# Swapping side chains on a minibinder for oleandomycin glycosyltransferase

The target is oleandomycin glycosyltransferase from Micrococcales.

Target sequence: MRDWIDAGGDPIVYVSLGSFLSVRGDVLARIAAALRDLDVRVALATGSTDRAELGDIPSDWLVRPFLPQVTLLAHADLAVTHGGNNSVTEAATAGVPMLVLPLSTDQFAGAAALEDAGLGIALAPNVATVTELRQAAKLLLNPSGAQRAGLDAIAASLTRSPGPQRAYQALAGGIRPEQAAR

Starting minibinder: SLKEEIKKLEKEEERLHKIYIKLAKEMKKNINSGNLEKLIEIDEKMESVIFQGQVAVEKIENLKDEMQ

Modelled complex:
């Protein structure tokens, strides 16, 4: 792991889409296609998706069913996520901007809060094109000074008061995402 | 030893991956059923397995770093 993290100077993108997207290898494949043409190093958690479903994957990408999310986010420049509480909290704690692909109503509301705070971009996973995904990734890999300051402020707040549900309160000044129908 | 603990965690990761694949098949079988309570139950189990898998691989990487 550390050898891979240290192997290059290009930005690191961490991709993990959670349980609902485990039956949507097509979404993961579009993300892989979007990132393949960028000068980035990708760590991609496949979950239950067969690697063959992803199309052409560069040999220098880190592709595994499970990845050490906390360690990778500490070195990541972008996180691609479905918007689950653990992933959002950990990415925000690490000061990492997020490309969010929400599938449930509460994930969509949380993604809107991230956008309003300047911490991410939300795209609809069912209709987002490879071009739209790539453009969003490019924007997030180059945050403005104001976006960088917002990311740092949230990261500092979460570091003082760790907890998975704390992230949504800190990101939105009290906006609380509706829990997925669990 | 560190090597023994890594092997134990690698077996746990493999066990978790097999469980995850089984749950994903169950999700796919039920995704169009209209049984929302069943889908939520499967999703909660899958999220738990994802989290446990992430924790297991995090521990493996930390132990490997200590061996260097």
């Amino acid at each position: 792991m550390r050898d891979w993290i240290d192997a290059g100077g290009d930005p690191i993108v961490y991709v993990s889409l959670g349980s609902f997207l485990s039956v949507r290898g097509d979404v993961l494949a579009r993300i892989a296609a979007a990132l393949r043409d960028l000068d980035v190093r990708v760590a991609l958690a496949t979950g239950s998706t067969d690697r063959a479903e992803l199309g052409d994957i560069p040999s220098d990408w880190l592709v595994r069913p499970f990845l050490p999310q906390v360690t990778l986010l500490a070195h990541a420049d972008l996180a691609v996520t479905h918007g689950g509480n653990n992933s959002v909290t950990e990415a925000a704690t690490a000061g990492v901007p997020m490309l969010v692909l929400p599938l449930s109503t509460d994930q969509f509301a949380g993604a809107a809060a991230l956008e309003d705070a300047g911490l991410g971009i939300a795209l609809a996973p069912n209709v987002a094109t490879v071009t739209e995904l790539r453009q969003a990734a490019k924007l997030l890999l180059n945050p403005s000074g104001a976006q960088r300051a917002g990311l740092d402020a949230i990261a500092a707040s979460l570091t003082r008061s760790p907890g998975p549900q704390r992230a949504y309160q800190a990101l939105a000044g009290g906006i609380r995402p509706e829990q997925a129908a669990r | 030893s560190l090597k023994e603990e890594i092997k134990k965690l690698e077996k746990e990761e493999e066990r978790l991956h097999k469980i995850y694949i089984k749950l994903a098949k169950e999700m796919k079988k039920n995704i169009n059923s209209g049984n929302l309570e069943k889908l939520i139950e499967i999703d909660e189990k899958m999220e738990s397995v994802i989290f446990q898998g992430q924790v297991a691989v995090e521990k493996i990487e930390n132990l490997k770093d200590e061996m260097q």

All structures and binding changes here are computed predictions, with nothing measured at the bench.

## V57I

Under V57I, predicted affinity for the target goes down. Val57, on the binder's second helix, rests against a target loop made of Phe66, Leu67 and Pro68. Isoleucine keeps the contacts with Phe66 and Pro68 but loses Leu67. It is only one carbon larger, which suggests a snug site with little room to spare. Valine stays.

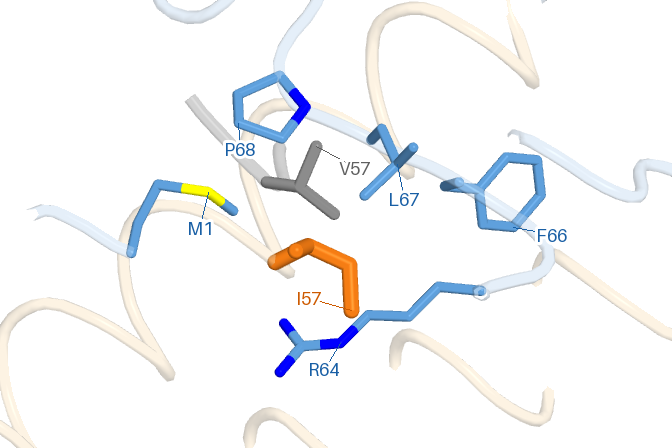
V57I beside target Phe66, Leu67 and Pro68, with the old side chain in gray, the new one in orange and target residues in blue. In every panel, a dashed line is a polar contact in that particular model; some don't hold up in repeat predictions, and the text doesn't count them.

## E13R and I50P

Set against the parent sequence, the E13R/I50P design is predicted to bind far more weakly. The model cannot place it reliably on the target. In the parent, binder Glu13 only grazes target Phe66, while Ile50 lies against target Gly18 and Ser19. Proline lacks the backbone NH that a helix needs for hydrogen bonding, so I50P is the natural suspect, though this pair cannot prove it. Both swaps are dropped.

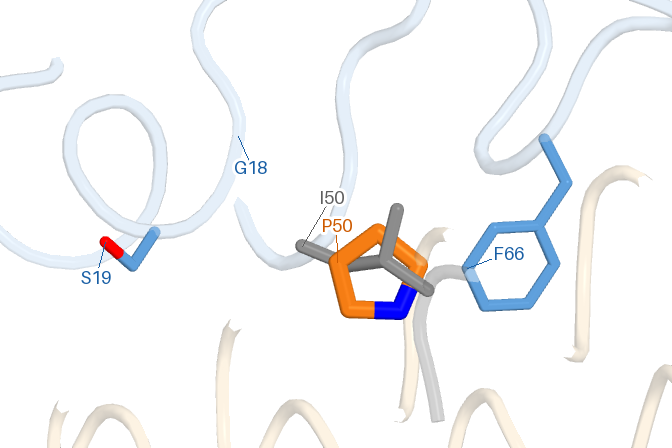
I50P with target Gly18, Ser19 and Phe66.

## K28E and E58P

For K28E with E58P, we'd expect binding to be much weaker than the parent's. Again, no trustworthy pose emerges. Binder Lys28 has only a glancing contact with target Val23, but Glu58 sits against target Pro68 and hydrogen-bonds to Thr71, including its backbone. Proline cannot replace those bonds and may also distort the second helix. Neither swap is kept.

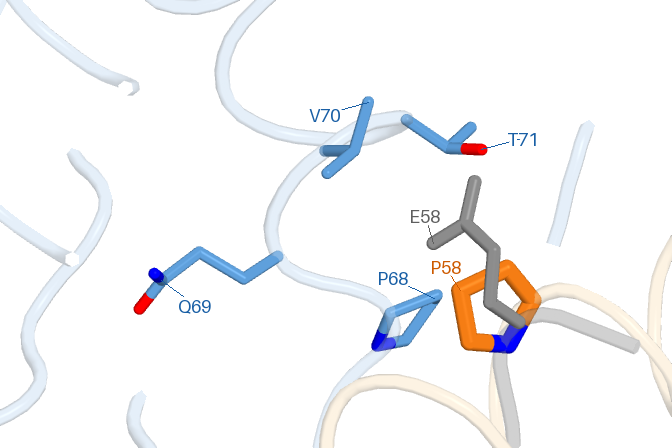
E58P, laid onto the parent's pose, with target Pro68, Gln69, Val70 and Thr71.

## E13R

When E13R alone is introduced into the parent sequence, predicted binding is essentially unchanged. Arginine leans more fully on target Phe66 than glutamate does, and binder His17 and Tyr20 also reach that ring. Elsewhere, the salt bridge from binder Asp65 to target Arg2 disappears. The parent stays, and this neutral result points to proline as the trouble in the E13R/I50P pair.

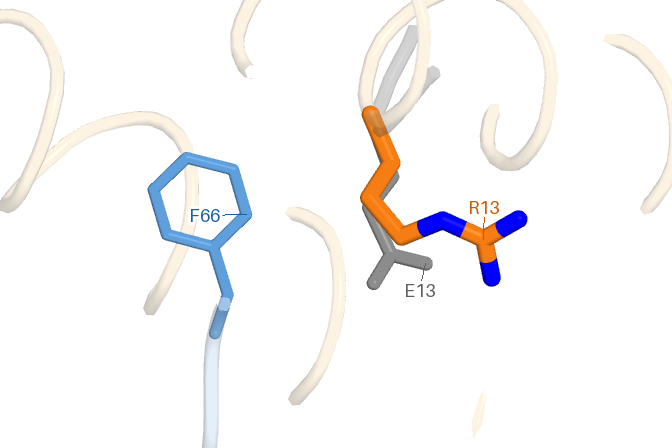
E13R next to target Phe66.

## E44N and D65F

Under E44N and D65F, modelled affinity holds steady. Binder position 44 makes no lasting target contact with either side chain. At position 65, phenylalanine gives up the salt bridge to target Arg2 but still lies against that residue. The charge pair therefore looks dispensable here, although the swaps bring no gain and are not adopted.

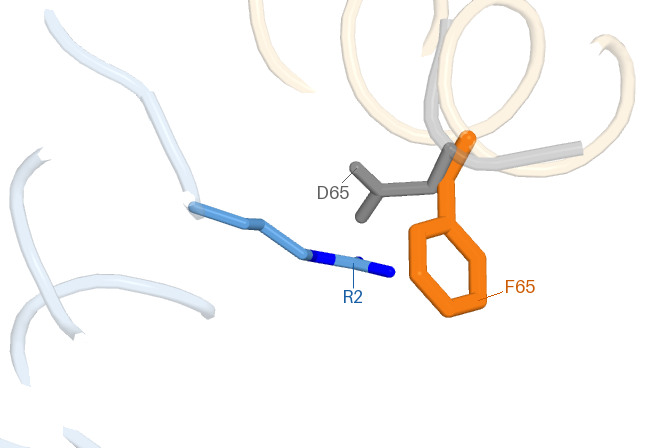
D65F next to target Arg2.

## D43E

Compared with the parent sequence, the D43E design comes out ahead in predicted binding. Asp43, on the binder's second helix, hydrogen-bonds to target Ser19 and touches Phe20. Glutamate keeps both interactions and also nestles against Ser19, perhaps helped by its extra methylene. However, binder Met46 loses Ser19 and Ile50 loses target Gly18, so the contacts only partly explain the gain. D43E joins the parent sequence.

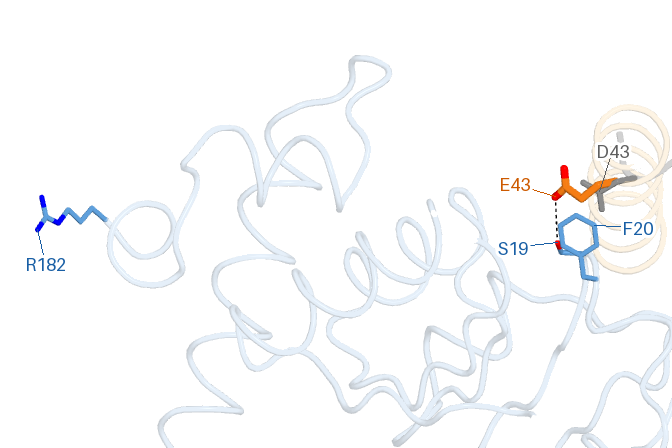
D43E with target Ser19, Phe20 and Arg182.

## L16F and E61D

With L16F and E61D, we'd expect much weaker binding than the parent's. Binder position 16 touches target Phe66 as either leucine or phenylalanine. At position 61, the shorter aspartate keeps target Met1 and forms a salt bridge with Arg64, but lets go of Pro68. Binder Glu58 also loses part of its hold on target Thr71, and the Asp65 salt bridge breaks. Poorer packing around Pro68 and Thr71 may be the cost, though the larger ring at 16 could contribute. Both swaps are discarded.

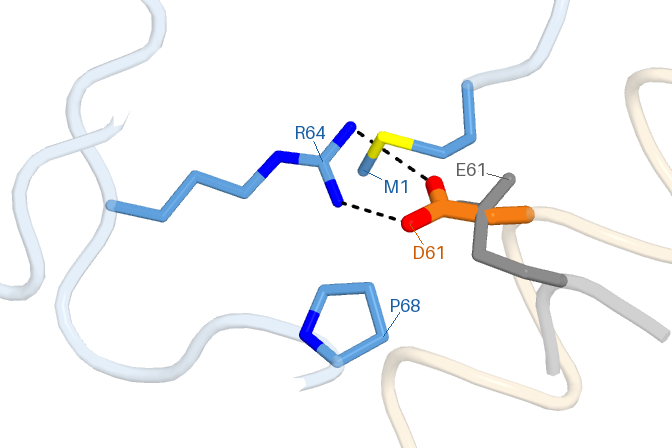
E61D with target Met1, Arg64 and Pro68.

## Y20L and E61M

When Y20L and E61M enter the parent sequence, predicted binding improves. On the binder's first helix, Leu20 gives up tyrosine's hydrogen bond to target Ser22, stays against Gly47 and Ser48, and adds Phe66. On the second helix, Met61 keeps target Pro68 and trades Met1 for Thr71. Binder Glu47 also gains a hydrogen bond to target Ser19.

Both swaps put nonpolar side chains against ring or methyl surfaces, a plausible source of the gain. Their separate shares are unknown, and both carry forward.

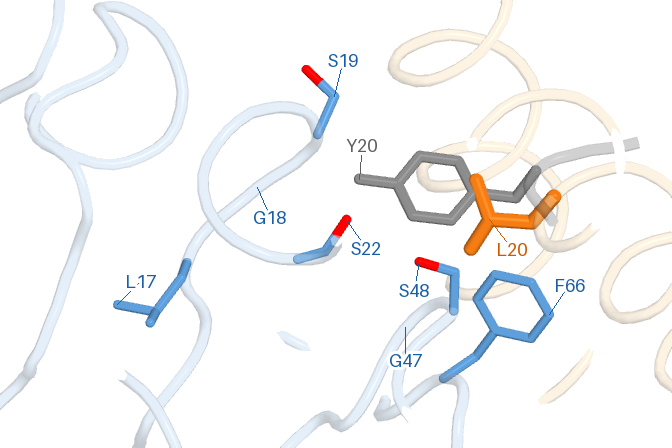
Y20L with target Ser22, Gly47, Ser48 and Phe66.

## L20Q and V57R

Under L20Q and V57R, computed affinity falls sharply. Binder Gln20 retains target Gly47 and Phe66 but loses Ser48, and it brings a polar amide to a spot that leucine fills with hydrocarbon. Arg57 keeps valine's loop contacts but places its positive charge near target Arg64. Charge repulsion, crowding and poorer nonpolar packing could all play a part. The parent is unchanged.

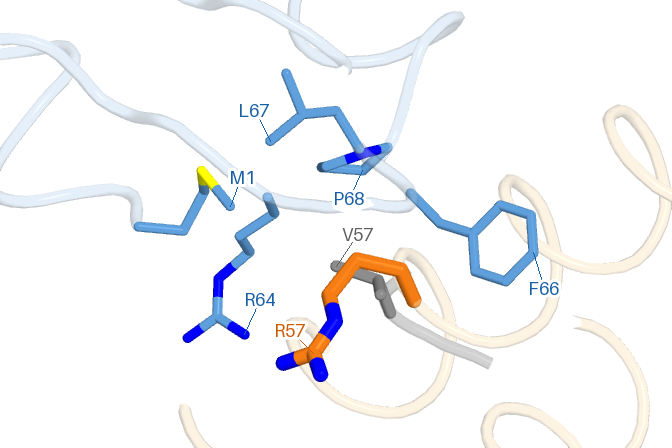
V57R with target Arg64, Phe66, Leu67 and Pro68.

## E43H and V57Y

Measured against the parent's prediction, the E43H/V57Y design binds far worse in the model. Binder His43 preserves the hydrogen bond to target Ser19 and the contact with Phe20. Tyr57 changes more, losing target Phe66 and reaching Arg64, while binder Met61 slips off target Thr71. Histidine cannot be cleared, but all three larger replacements for Val57 have now appeared in weaker predictions, consistent with a size limit. Neither swap stays.

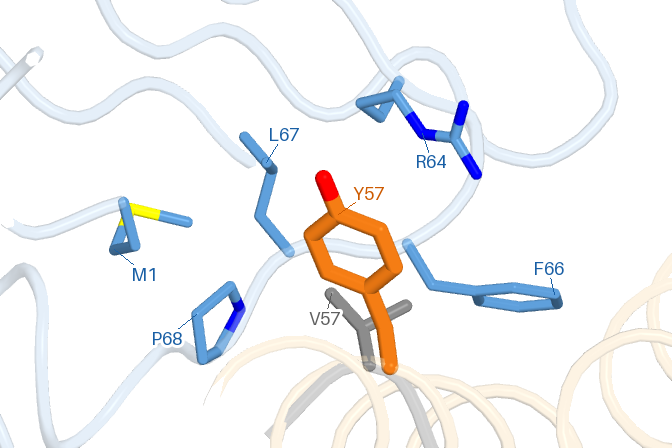
V57Y with target Arg64, Phe66, Leu67 and Pro68.

## E13R and L20A

For E13R with L20A, we'd expect binding well below the parent's. Binder position 13 touches target Phe66 before and after. Ala20, however, loses target Gly47 and Phe66 and only brushes Ser48. Since E13R was neutral in an earlier parent, the likelier cause is the gap left by shrinking leucine to a methyl group. The pair is set aside.

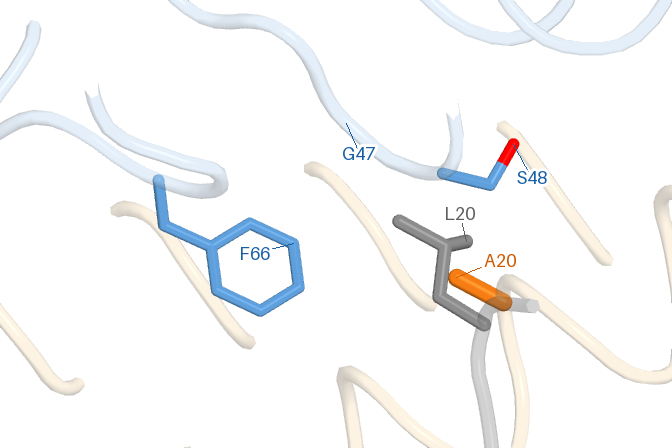
L20A with target Gly47, Ser48 and Phe66.

## M61K

When M61K is introduced, predicted binding weakens. Binder Lys61 keeps target Thr71 and picks up Met1, but loses Pro68 and brings its positive charge close to Arg2. Lysine and methionine are both long and flexible, so charge and lost packing are likelier explanations than size. The earlier Asp61 design also lost Pro68. Methionine remains.

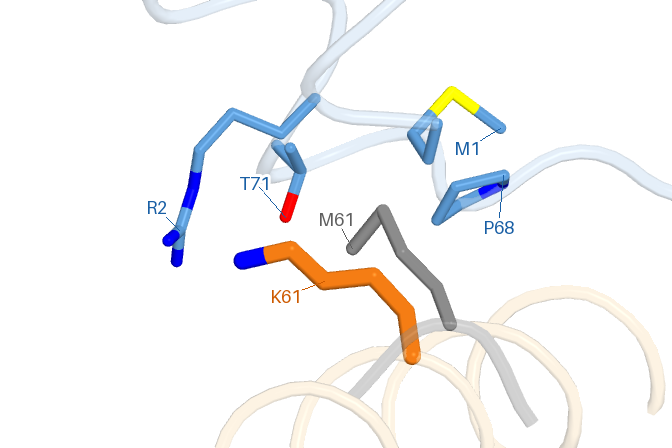
M61K with target Met1, Arg2, Pro68 and Thr71.

## I40N and Q54N

Under I40N and Q54N, predicted affinity goes up. Binder position 40 has no persistent target contact either way. At position 54, glutamine rests on target Gln69, whereas the shorter asparagine settles against Leu67 and hydrogen-bonds to its backbone. Binder Asn62 also gains a hydrogen bond to target Arg2.

Loops often leave backbone groups free for a well-placed amide, so Q54N is the more plausible contributor, though it is not tested alone. Both swaps enter the parent sequence.

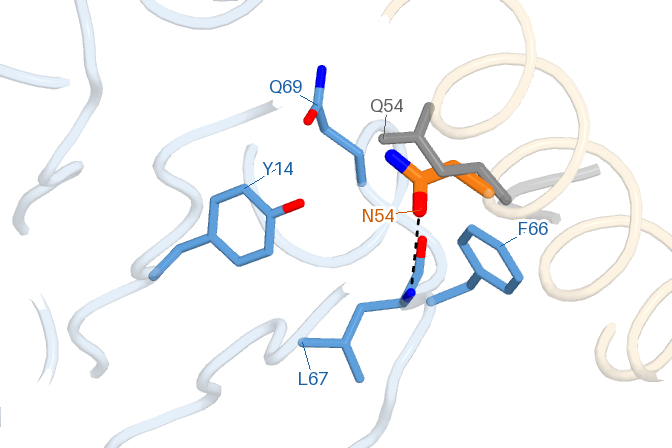
Q54N with target Phe66, Leu67 and Gln69.

## A24L and N54S

Set beside the parent sequence, the A24L/N54S design is far inferior in predicted binding. Binder Ala24 just skims target Ser48, while Leu24 contacts Val23. Ser54 loses the backbone bond to target Leu67 and makes only faint contact with that loop, perhaps because it is too short. Binder Glu47 also loses its hydrogen bonds to target Ser19. New contacts with target Phe66 and Arg64 evidently do not compensate, and both swaps are dropped.

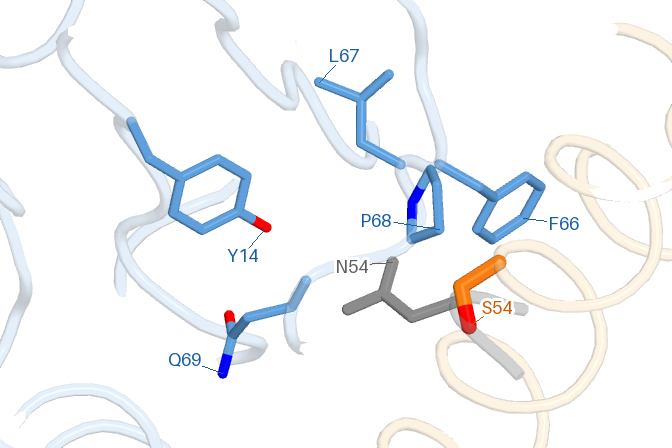
N54S with target Phe66, Leu67 and Pro68.

## I50P and E58R

With I50P and E58R, we'd expect far weaker binding than the parent's. Binder Pro50 touches target Phe66 in place of Gly18 and again threatens the second helix. Arg58 stays against target Pro68 but loses glutamate's hydrogen bond to Thr71. Binder Met61 and Asn62 also lose their contacts with target Arg2. Either swap could be responsible, and neither is kept.

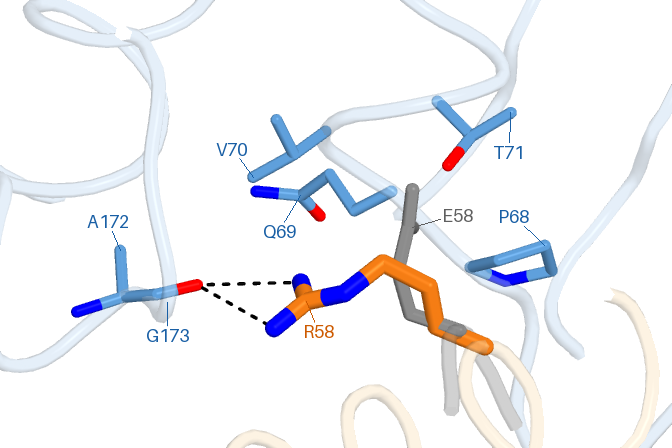
E58R with target Pro68, Gln69, Val70 and Thr71.

## The resulting minibinder

The best design carries Y20L, I40N, D43E, Q54N and E61M. It is predicted to bind far better than the starting sequence, with a confidently modelled interface.

Final sequence: SLKEEIKKLEKEEERLHKILIKLAKEMKKNINSGNLEKLNEIEEKMESVIFQGNVAVEKIMNLKDEMQ

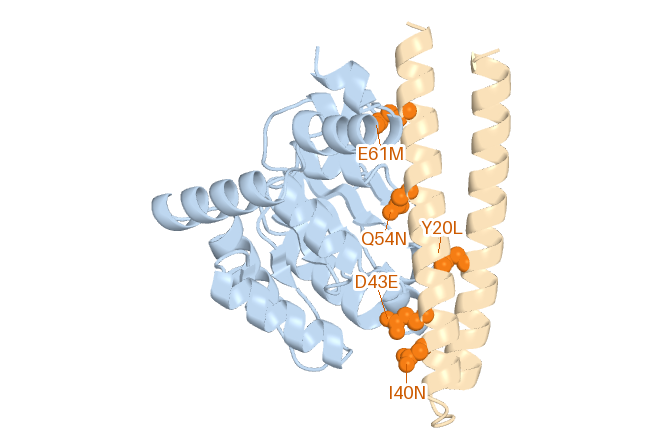
The final complex, with the target in pale blue, the binder in pale orange and side chains that differ from the start as orange spheres.

## What this target wants from a binder

The predictions favor close nonpolar packing around the target's Phe66 to Pro68 loop. Binder Glu13, Leu16, His17 and Leu20 gather around Phe66, with Leu20 also covering target Gly47 and Ser48. Position 57 does best with compact valine, and position 61 with uncharged methionine against target Pro68 and Thr71.

They also favor polar groups of the right reach: binder Asn54 to the backbone of target Leu67, Glu58 to Thr71, and Glu47 to Ser19 and His82. Binder Met46 and Ile50 lie against target Ser19 and Gly18. Glutamate at binder position 43 helps when introduced, although it is not among the final interface contacts. The salt bridge from binder Asp65 to target Arg2 appears optional.

The predictions argue against proline in the second helix, anything larger than valine at 57, and positive charges near target Arg2 or Arg64 at positions 61 and 57. They also disfavor alanine or glutamine at 20 and serine at 54. Much of this evidence comes from paired swaps, so the clearest individual lessons are to keep Val57 over isoleucine and Met61 over lysine, and to prefer Glu43 to aspartate.